The starting design is a nanobody, a single-domain binder, set against the DUF1033 domain-containing protein of Granulicatella balaenopterae. Every structure and every effect described here is computed, resting on how a structure prediction model rates the interface, and nothing has been measured in a laboratory. Residues are numbered sequentially along each chain shown, so antibody numbering schemes do not apply.

Target sequence: MFQVKVMRGYSEPWWFFEDWQEDVINSQSYQGLATAKIAFNQLKEEYKVQFDHMKAKNNYCIAFWNDNDIEFCEECDDDVQIFTGILIVDQNNQLVIEKEVGEKSVKES

Starting binder sequence: QVQLVESGGGLVQAGGSLRLSCAASGFTDYDYMMAWYRQAPGKEREWVAAIILEYGNIKYADSVKGRFTISRDNAKNTVYLQMNSLKPEDTAVYYCYVKKDDEYWGQGTQVTVSA

In silico complex, binder last:
């Protein structure tokens, strides 16, 4: 059981602040990882067109933003960048990470 | 080599103030989060406040909103926790925490608030 989540908030999706699920604006469940990956990749391609910037921390944790999408953050006492994030989590809300992802030299590879 | 140096704990009367500091060394950029956690005797460690160093995004636990302020000095890789209007229930060991690729914990500093 896997979920593809869309987040919108004041930080990239990979920080997982204690209340991170409050930033989730959409969540879809999939029985298998393969179908979740297909759905994730469809969202990724759609968002690459909608947003000017993209940054990924892992294969299945990506932040998107536009420079002009700014809001005042009272707790920060400043304007902050708004991010839209997409990620895949398992049934325990743990981020799905492909082994040996993107790194040039992994120990025990 | 990552090192966290905490300071500023102590004994204070209810209604008083303290300021905690945590200096982090061994990082080459500001792409990390620093946070404060606390643990009272017989209780589980709980989150207090967090800040992302690169751009200053801040979050607080509900129990401390309006009384505690987290801030940063990026030139020193240091965060501060200004604790005002302290209550006896704020008594705990306060831990500095850093999240980047790995997680790092400080050794803790005792804060005691007397009635």
């Amino acid at each position: 059981m896997f979920q593809v989540k869309v987040m919108r908030g004041y930080s990239e999706p990979w920080w997982f602040f204690e209340d991170w699920q409050e930033d989730v604006i959409n969540s879809q469940s999939y029985q298998g990882l393969a179908t979740a990956k297909i759905a994730f990749n469809q969202l990724k391609e759609e968002y690459k067109v909608q947003f000017d910037h993209m940054k990924a921390k892992n294969n299945y944790c990506i932040a998107f933003w536009n420079d002009n999408d700014i809001e005042f953050c009272e707790e920060c006492d400043d304007d902050v960048q708004i991010f839209t994030g997409i990620l895949i989590v398992d049934q325990n809300n743990q981020l799905v990470i492909e082994k040996e992802v993107g790194e040039k030299s992994v120990k025990e590879s | 080599q990552v090192q966290l140096v905490e300071s500023g704990g102590g004994l204070v009367q209810a209604g008083g103030s303290l300021r905690l500091s945590c200096a982090a060394s061994g990082f080459t950029d500001y792409d990390y989060m620093m946070a404060w956690y606390r643990q009272a005797p017989g209780k589980e460690r709980e989150w207090v406040a967090a800040i992302i160093l690169e751009y200053g995004n801040i979050k607080y636990a509900d129990s401390v909103k309006g009384r505690f302020t987290i801030s940063r000095d990026n030139a020193k890789n240091t965060v501060y926790l200004q604790m005002n209007s302290l209550k006896p229930e704020d008594t705990a060991v306060y831990y500095c925490y850093v999240k980047k690729d790995d997680e790092y914990w400080g050794q803790g500093t005792q804060v005691t608030v007397s009635a």

In the starting model, all three of the binder's CDR loops meet the target, and CDR2 does most of the work. In CDR1, binder D31 forms salt bridges with target K55 and K57, while M33 rests on target W15 and F17. In CDR2, A50 and I52 cover the same aromatic pair, Y55 hydrogen-bonds to target E12, N57 hydrogen-bonds to the backbone of target Y10, I58 lies on target C76, and K59 pairs with target D19 and D23. Binder framework residues W47, Y60 and K65 meet target E18 and E75. From CDR3, K99 hydrogen-bonds to the backbone of target W15.

Each trial alters the parent, meaning the best design so far. A variant replaces the parent only if it is predicted to be better.

**Trial 1: N57S**

Binder N57, in CDR2, reaches target Y10. What does a shorter polar side chain do there?

Predicted affinity rises, and N57S joins the parent. S57 keeps both the hydrogen bond to the Y10 backbone and the packing against Y10. Nearby, binder I52 and Y55 now also touch target S11, though D31 loses its salt bridge with target K57. A likely reason is that serine is smaller yet still polar, so it keeps the bond while taking up less room.

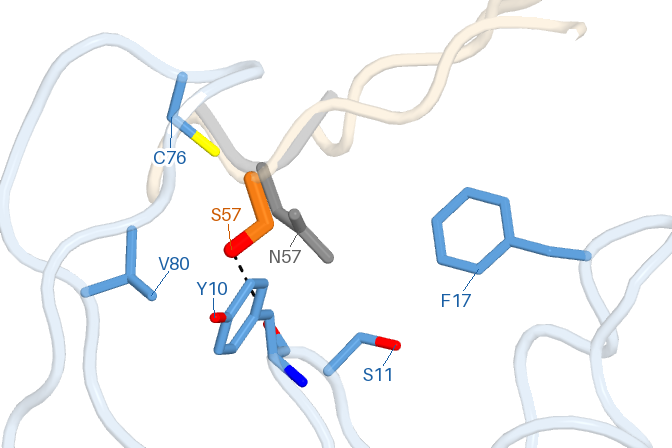
N57S in close-up, with the old side chain gray, the new one orange, and target residues Y10, S11, F17, C76 and V80 blue. These views use one predicted model apiece and draw its polar contacts as dashes; the discussion ignores those that don't recur across predictions.

**Trial 2: A50V/Y55H**

Two CDR2 substitutions arrive together: A50, which faces target F17, becomes valine, and Y55, which meets target E12, becomes histidine. How does the pair fare?

The modelled interface improves, and both substitutions are carried forward. V50 still covers F17, now joined there by binder A35 and Y37. H55 keeps the hydrogen bond to E12 and the contact with target F83, but gives up packing on S11 and E12. D31 regains K57, while K59 loses D23. Valine's larger nonpolar side chain plausibly helps around F17, but the pair cannot be split into separate contributions.

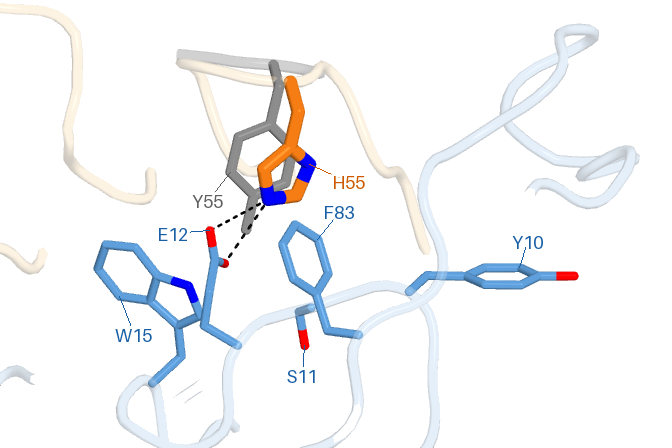
Y55H in close-up, with target residues Y10, S11, E12, W15 and F83.

**Trial 3: Y30D/Y32R**

In CDR1, Y30 has no lasting contact with the target and Y32 only grazes target W15. Does it matter if they become aspartate and arginine?

Predicted affinity stays about level, so the parent is unchanged. D30 still touches nothing consistently, and R32 still only grazes W15. The one change elsewhere puts binder E54 near target E12, two like charges. Side chains with so little contact probably leave little to gain or lose.

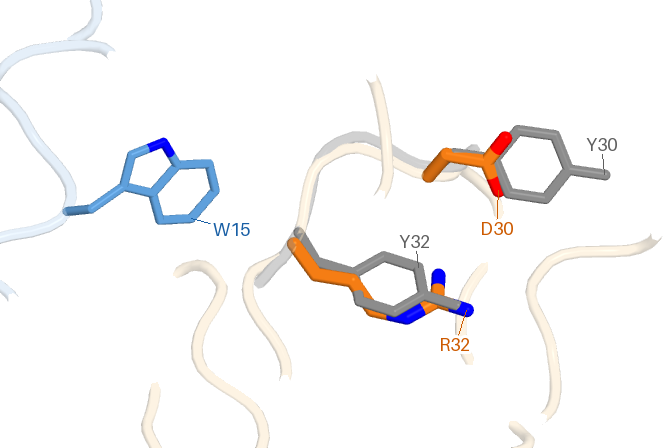
Y30D and Y32R in close-up, with target residue W15.

**Trial 4: Y32D/V50L**

What if Y32 in CDR1 becomes aspartate while V50, over target F17, becomes leucine?

Predicted affinity falls sharply, and the parent stays. The substituted positions look much as before: D32 grazes W15 and L50 covers F17. The damage appears next door, where binder D31 loses its salt bridges with both K55 and K57, and Y37 loses a hydrogen bond to target E18. Losing those charge pairs probably accounts for part of the fall, but this trial cannot say which substitution is responsible.

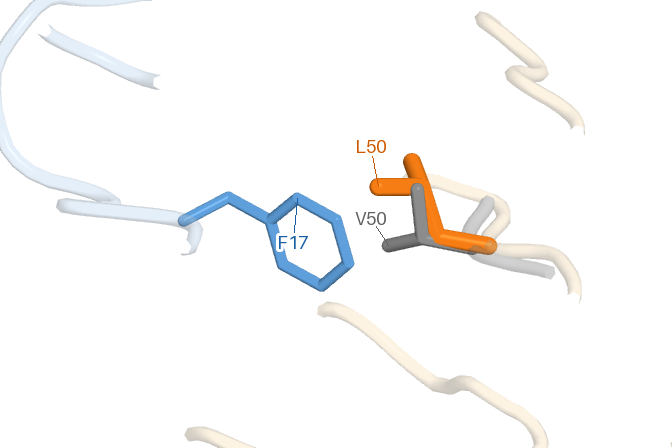
V50L in close-up, with target residue F17.

**Trial 5: D31N/Y32P**

Asparagine is close to aspartate in size but carries no charge. Can it stand in for D31 when Y32 also becomes proline?

The modelled interface deteriorates badly, and neither substitution is kept. N31 forms no salt bridge with K55 or K57 and merely brushes W15, as P32 does. Binder A35 also comes away from F17. The missing negative charge opposite two lysines is a likely cause, though proline changed at the same time and may share the blame.

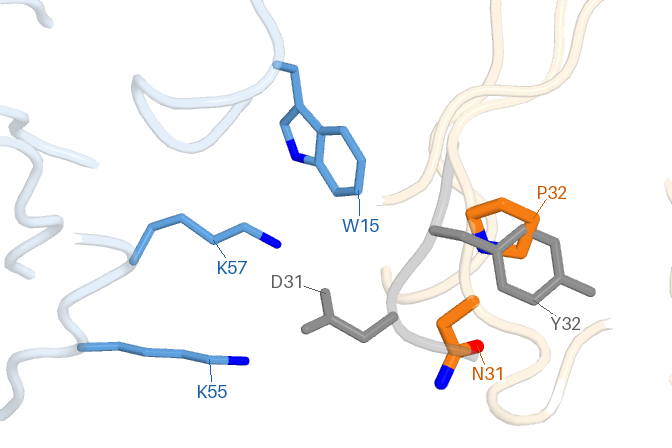
D31N and Y32P in close-up, with target residues W15, K55 and K57.

**Trial 6: I58G/K99F**

I58 in CDR2 lies against target E75 and C76, and K99 in CDR3 bonds to the backbone of W15. What follows if they become glycine and phenylalanine?

Predicted affinity drops steeply, and the parent stands. The model no longer places the two proteins together with confidence, so no new contacts can be read. Glycine has no side chain with which to cover E75 and C76, which probably hurts, but the separate effect of F99 remains unknown.

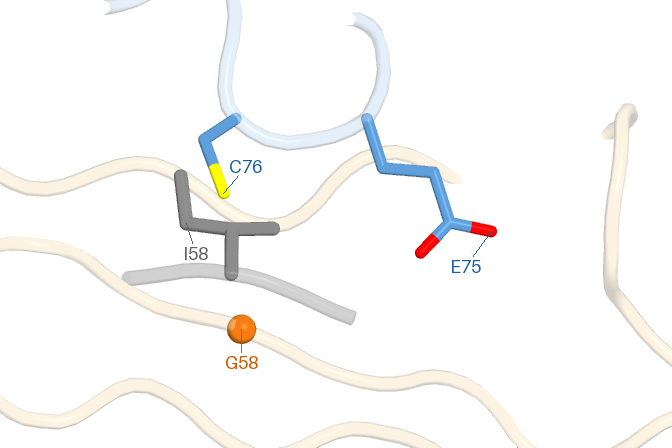
I58G in close-up, with target residues E75 and C76.

**Trial 7: I58F/K59E**

Two CDR2 neighbours change: I58 becomes phenylalanine, and K59, which pairs with target D19 and E22, becomes glutamate. Can the binding mode absorb this?

The modelled interface suffers a large loss, and the parent is retained. Again there is no dependable placement to inspect. K59E swaps a positive charge for a negative one opposite two acids, so repulsion is a reasonable inference. The bulkier aromatic F58 may contribute too, and the trial does not separate them.

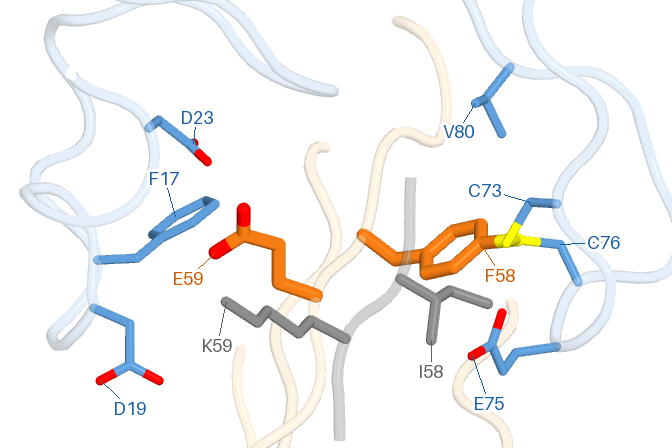
I58F and K59E in close-up, with target residues F17, D19, D23, C73, E75, C76 and V80.

**Trial 8: S57V/K99Y**

Both S57 and K99 make side-chain hydrogen bonds to the target's backbone, at Y10 and W15 respectively. Can valine and tyrosine replace them?

Predicted affinity is essentially unmoved, and the parent does not change. V57 loses the hydrogen bond but still leans on Y10 and adds contact with target V80. Y99 likewise exchanges its bond for packing against W15. The new nonpolar and aromatic contacts may roughly offset the lost polar ones.

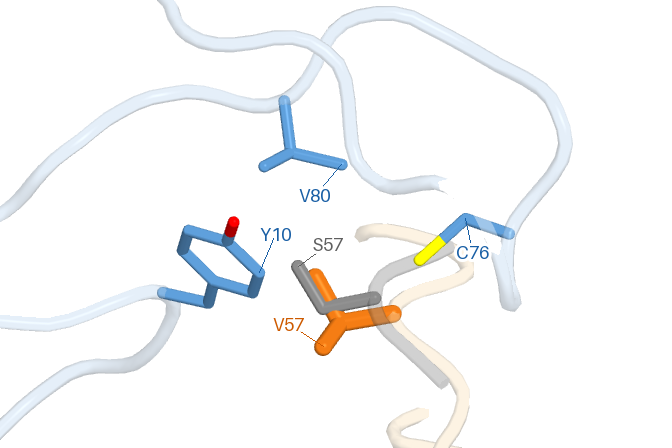
S57V in close-up, with target residues Y10, C76 and V80.

**Trial 9: L53V/E54S**

L53 and E54 sit in CDR2 with little to do: L53 has no lasting target contact, and E54 just touches target K55. Is anything gained by making them valine and serine?

The modelled interface improves, and both substitutions enter the parent. Yet the contacts hardly change: V53 still has none that lasts, and S54 lightly touches E12 instead of K55. They do not fully explain the gain. Removing a negative charge close to acidic E12 is one possible reason, and the share owed to L53V is unknown.

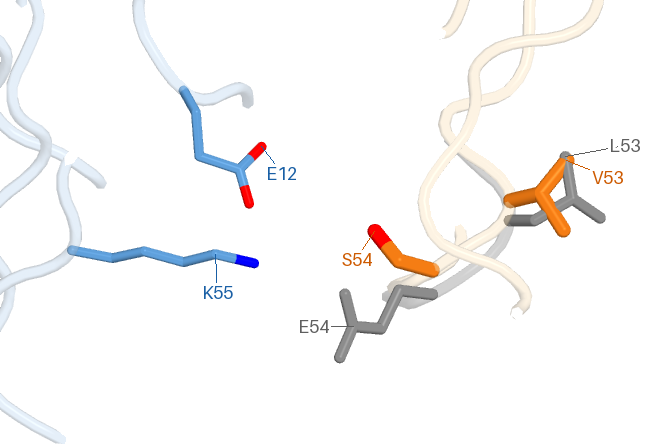
L53V and E54S in close-up, with target residues E12 and K55.

**Trial 10: H55K/K99M**

H55 hydrogen-bonds to target E12 and rests on F83. Would a lysine there do as well, with K99 becoming methionine in CDR3?

Predicted affinity falls a long way, and the parent remains. The model loses its confident placement, so what K55 or M99 would touch is unclear. On charge alone, lysine might seem a good partner for E12, so the old contacts do not explain the result, nor do they show which substitution does the harm.

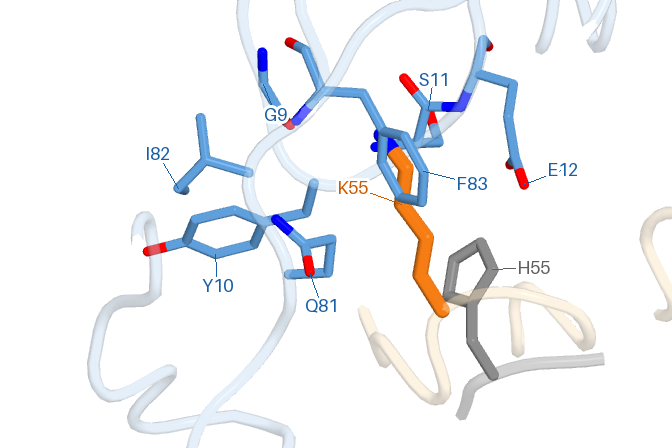
H55K in close-up, laid onto the earlier design's pose, with target residues G9, Y10, S11, E12, Q81, I82 and F83.

**Trial 11: V50A/S57V**

What happens if V50 shrinks back to alanine while S57 becomes valine?

The modelled interface deteriorates plainly, and the parent holds. A50 still meets F17, and I52 joins it, but binder A35 and Y37 both come away from F17, and Y37 also stops packing on E18. V57 trades its hydrogen bond at Y10 for contact with V80, as before. Alanine's smaller nonpolar surface is a plausible culprit, though the two substitutions remain entangled.

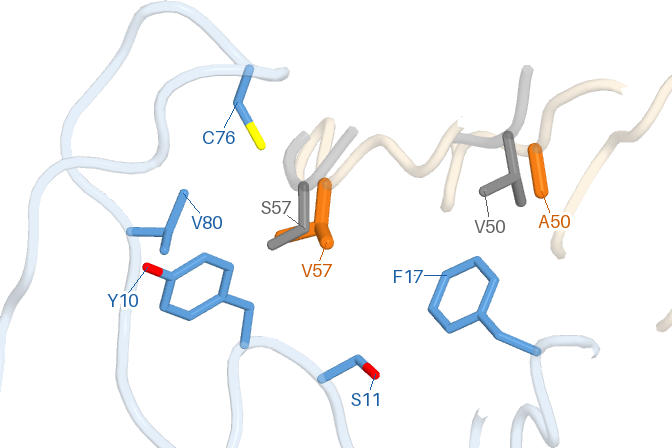
V50A and S57V in close-up, with target residues Y10, S11, F17, C76 and V80.

**Trial 12: Y32F/I58L**

Both substitutions are conservative: Y32 in CDR1 becomes phenylalanine, and I58 in CDR2 becomes leucine. Does the target notice?

Hardly: predicted affinity holds about where it was, and the parent carries on unaltered. F32 grazes W15 just as tyrosine does, and L58 covers E75 and C76 just as isoleucine does. Leucine matches isoleucine in size and polarity, and phenylalanine stays aromatic, which probably explains the similarity.

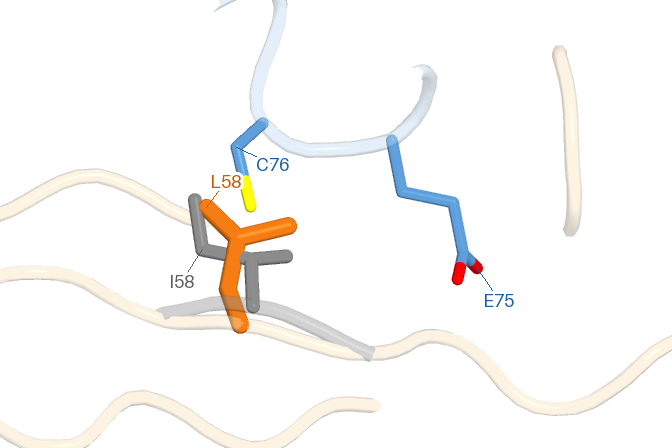
I58L in close-up, with target residues E75 and C76.

**Trial 13: D31L**

Here D31 changes alone, to a nonpolar side chain of moderate size. Can the salt bridges to K55 and K57 be spared?

Predicted affinity collapses, and the parent is kept. The model cannot settle on a placement for the complex. Because nothing else changes, the loss belongs to this substitution. Leucine has no charge to offer the two target lysines, which is the likely reason.

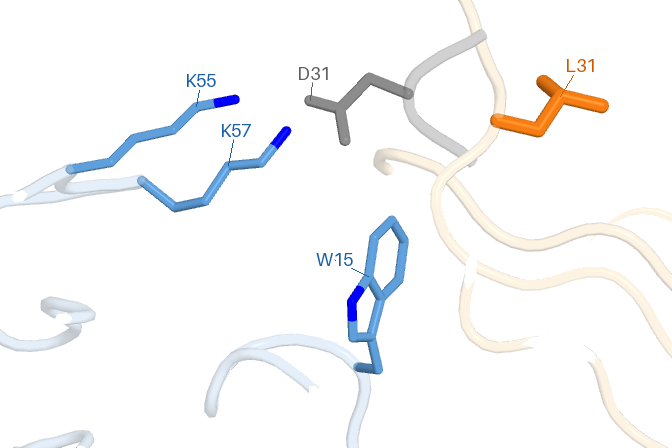
D31L in close-up, laid onto the earlier design's pose, with target residues W15, K55 and K57.

**Trial 14: V50L**

Leucine returns at position 50, this time by itself. Is it a fair substitute for valine over F17?

The modelled interface deteriorates, so V50 stays in the parent. L50 still rests on F17 and no other contact is seen to change, so the contacts give no reason for the loss. The fall is smaller than when leucine came with Y32D, but that trial began from an earlier parent, so the comparison is only suggestive.

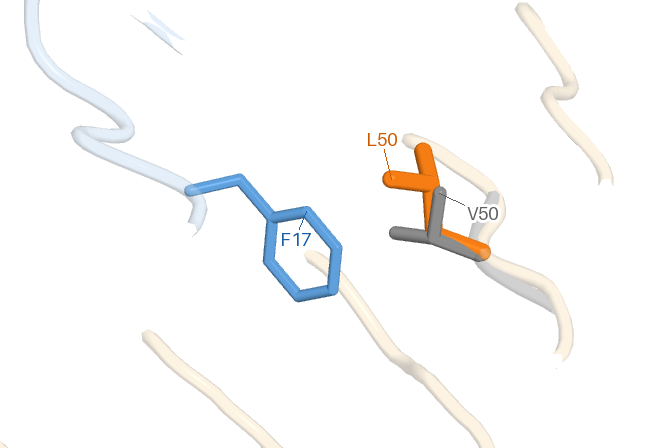
V50L in close-up, with target residue F17.

**Trial 15: V50M/S54R**

V50 now becomes methionine, while S54, which lightly touches E12, becomes arginine. Which way does the prediction move?

Neither way to speak of: predicted affinity is about the same, and the parent is not replaced. M50 goes on covering F17, as another nonpolar side chain might be expected to. R54 loses even the light touch on E12, despite its opposite charge. Any small effects that cancel would be hidden in this pairing.

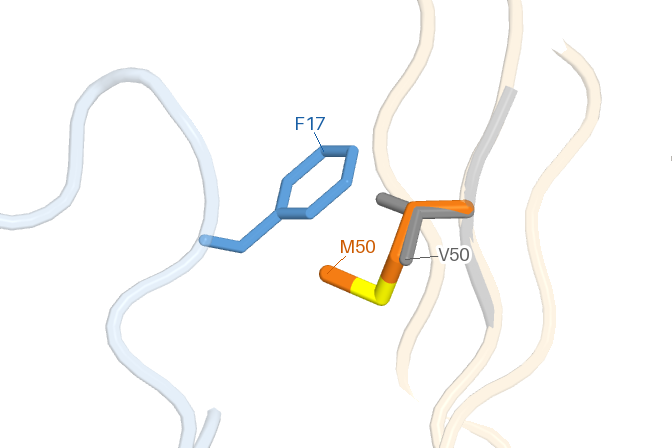
V50M in close-up, with target residue F17.

**Trial 16: Y32P/I52P**

Proline goes into two loops at once, replacing Y32 in CDR1 and I52 in CDR2, where I52 covers target S11 and W15. Does the interface tolerate it?

The modelled interface deteriorates severely, and both prolines are dropped. No trustworthy placement remains. Proline's side chain is smaller than isoleucine's and probably covers W15 less well, but the effects of the two prolines cannot be told apart.

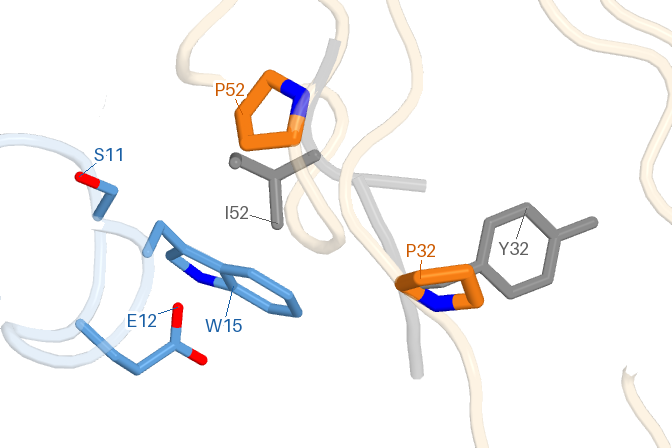
Y32P and I52P in close-up, laid onto the earlier design's pose, with target residues S11, E12 and W15.

**Trial 17: M34V/I58K**

M34 in CDR1 has no lasting contact with the target, whereas I58 lies on E75 and C76. What if they become valine and lysine?

Predicted affinity rises, and the parent takes on both. K58 keeps contact with E75 and C76, and V34 touches the target no more than methionine did. A positive charge beside acidic E75 probably helps, but M34V could still contribute indirectly.

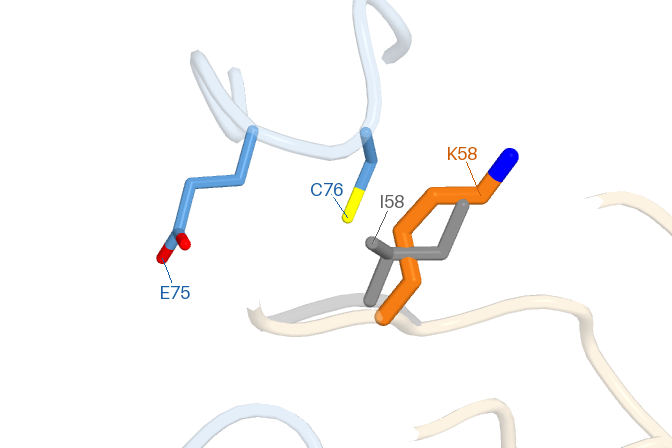
I58K in close-up, with target residues E75 and C76.

**Trial 18: I52V/K58E**

Now K58 reverses its charge to glutamate, and I52 is trimmed to valine. How does the binder respond?

Predicted affinity falls heavily, and the parent survives. E58 keeps C76 but loses E75, and V52 keeps W15 but loses S11. Further losses are D31's salt bridge with K57, K59's with E22, and the hydrogen bond from Y60's backbone to E75. Repulsion between E58 and E75 is a likely factor, with an unknown share due to V52.

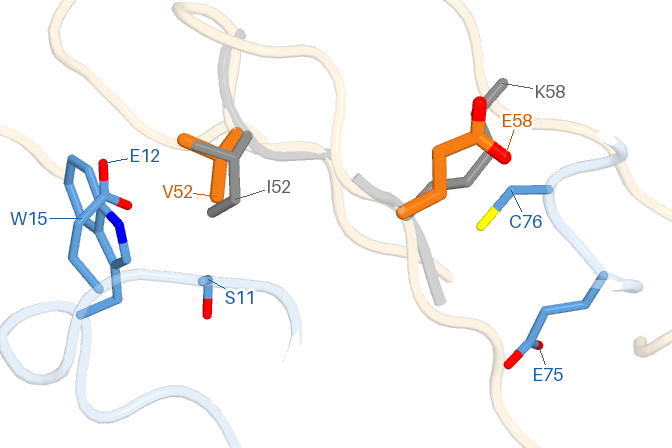
I52V and K58E in close-up, with target residues S11, E12, W15, E75 and C76.

**Trial 19: D31E/S57A**

Glutamate keeps the negative charge of D31 on a longer side chain, while S57 becomes alanine. Is the charge enough?

Predicted affinity barely shifts, so the parent stays as it is. E31 keeps the salt bridge with K55 but loses K57 and comes near E12, a like charge. A57 still packs on Y10 without the hydrogen bond. Keeping the negative charge probably preserves much of what position 31 provides.

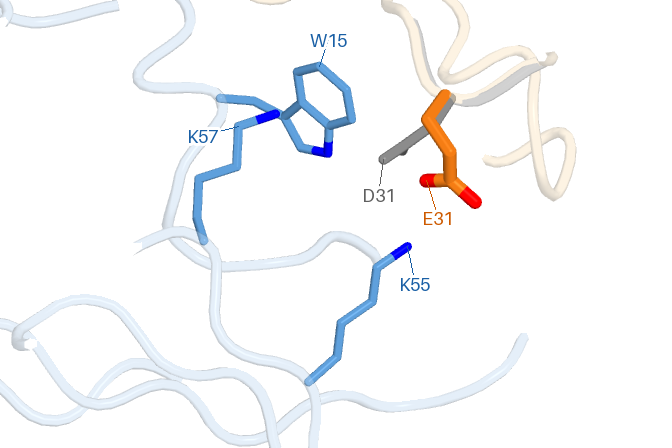
D31E in close-up, with target residues W15, K55 and K57.

The overall best is therefore the parent formed in trial 17, carrying M34V, A50V, L53V, E54S, Y55H, N57S and I58K. Its modelled interface is confident, and its predicted affinity is far better than the starting design's.

Final binder sequence: QVQLVESGGGLVQAGGSLRLSCAASGFTDYDYMVAWYRQAPGKEREWVAVIIVSHGSKKYADSVKGRFTISRDNAKNTVYLQMNSLKPEDTAVYYCYVKKDDEYWGQGTQVTVSA

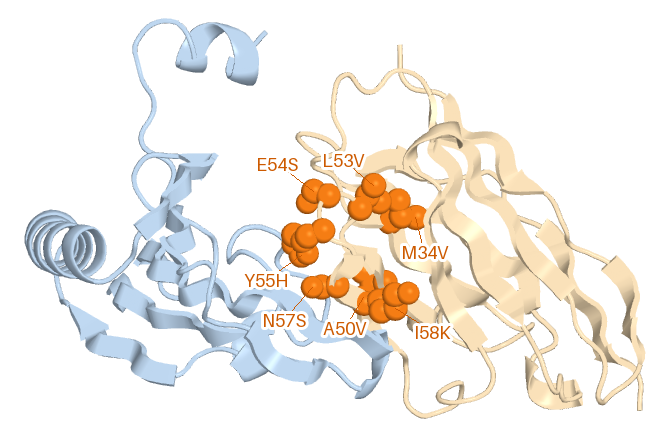
The whole final complex, with the target pale blue, the binder pale orange, and side chains that differ from the start shown as orange spheres.

What does this target want from a binder? The predictions favor matching its charges first. Opposite target K55 and K57, binder position 31 needs an acid: leucine alone is ruinous, asparagine fails in company, and glutamate holds level alongside S57A. Opposite target D19, E22 and E75, positions 58 and 59 suit lysine. Glutamate at either appears only in pairs that fail badly. Position 58 also accepts isoleucine or leucine, while the pairs with glycine or phenylalanine there lose heavily.

Over target W15 and F17, the predictions favor nonpolar side chains. Valine is the best-supported choice at position 50, since leucine alone is worse, alanine is worse in a pair, and methionine is neutral in one. Isoleucine is the safe choice at 52, where proline and valine occur only in failing pairs.

At position 57, near target Y10, small and polar serine beats asparagine. Valine and alanine can hold level in some pairs, so the hydrogen bond looks useful rather than essential. Histidine at 55 suits target E12 and F83, with lysine there untested on its own. Lysine at 99 is a sound default, although tyrosine is tolerated in one pair. Position 32 accepts phenylalanine or arginine in neutral pairs, but proline there appears only in failures. Finally, positions with little contact still deserve attention: L53V/E54S improves the prediction in a way the contacts only partly explain.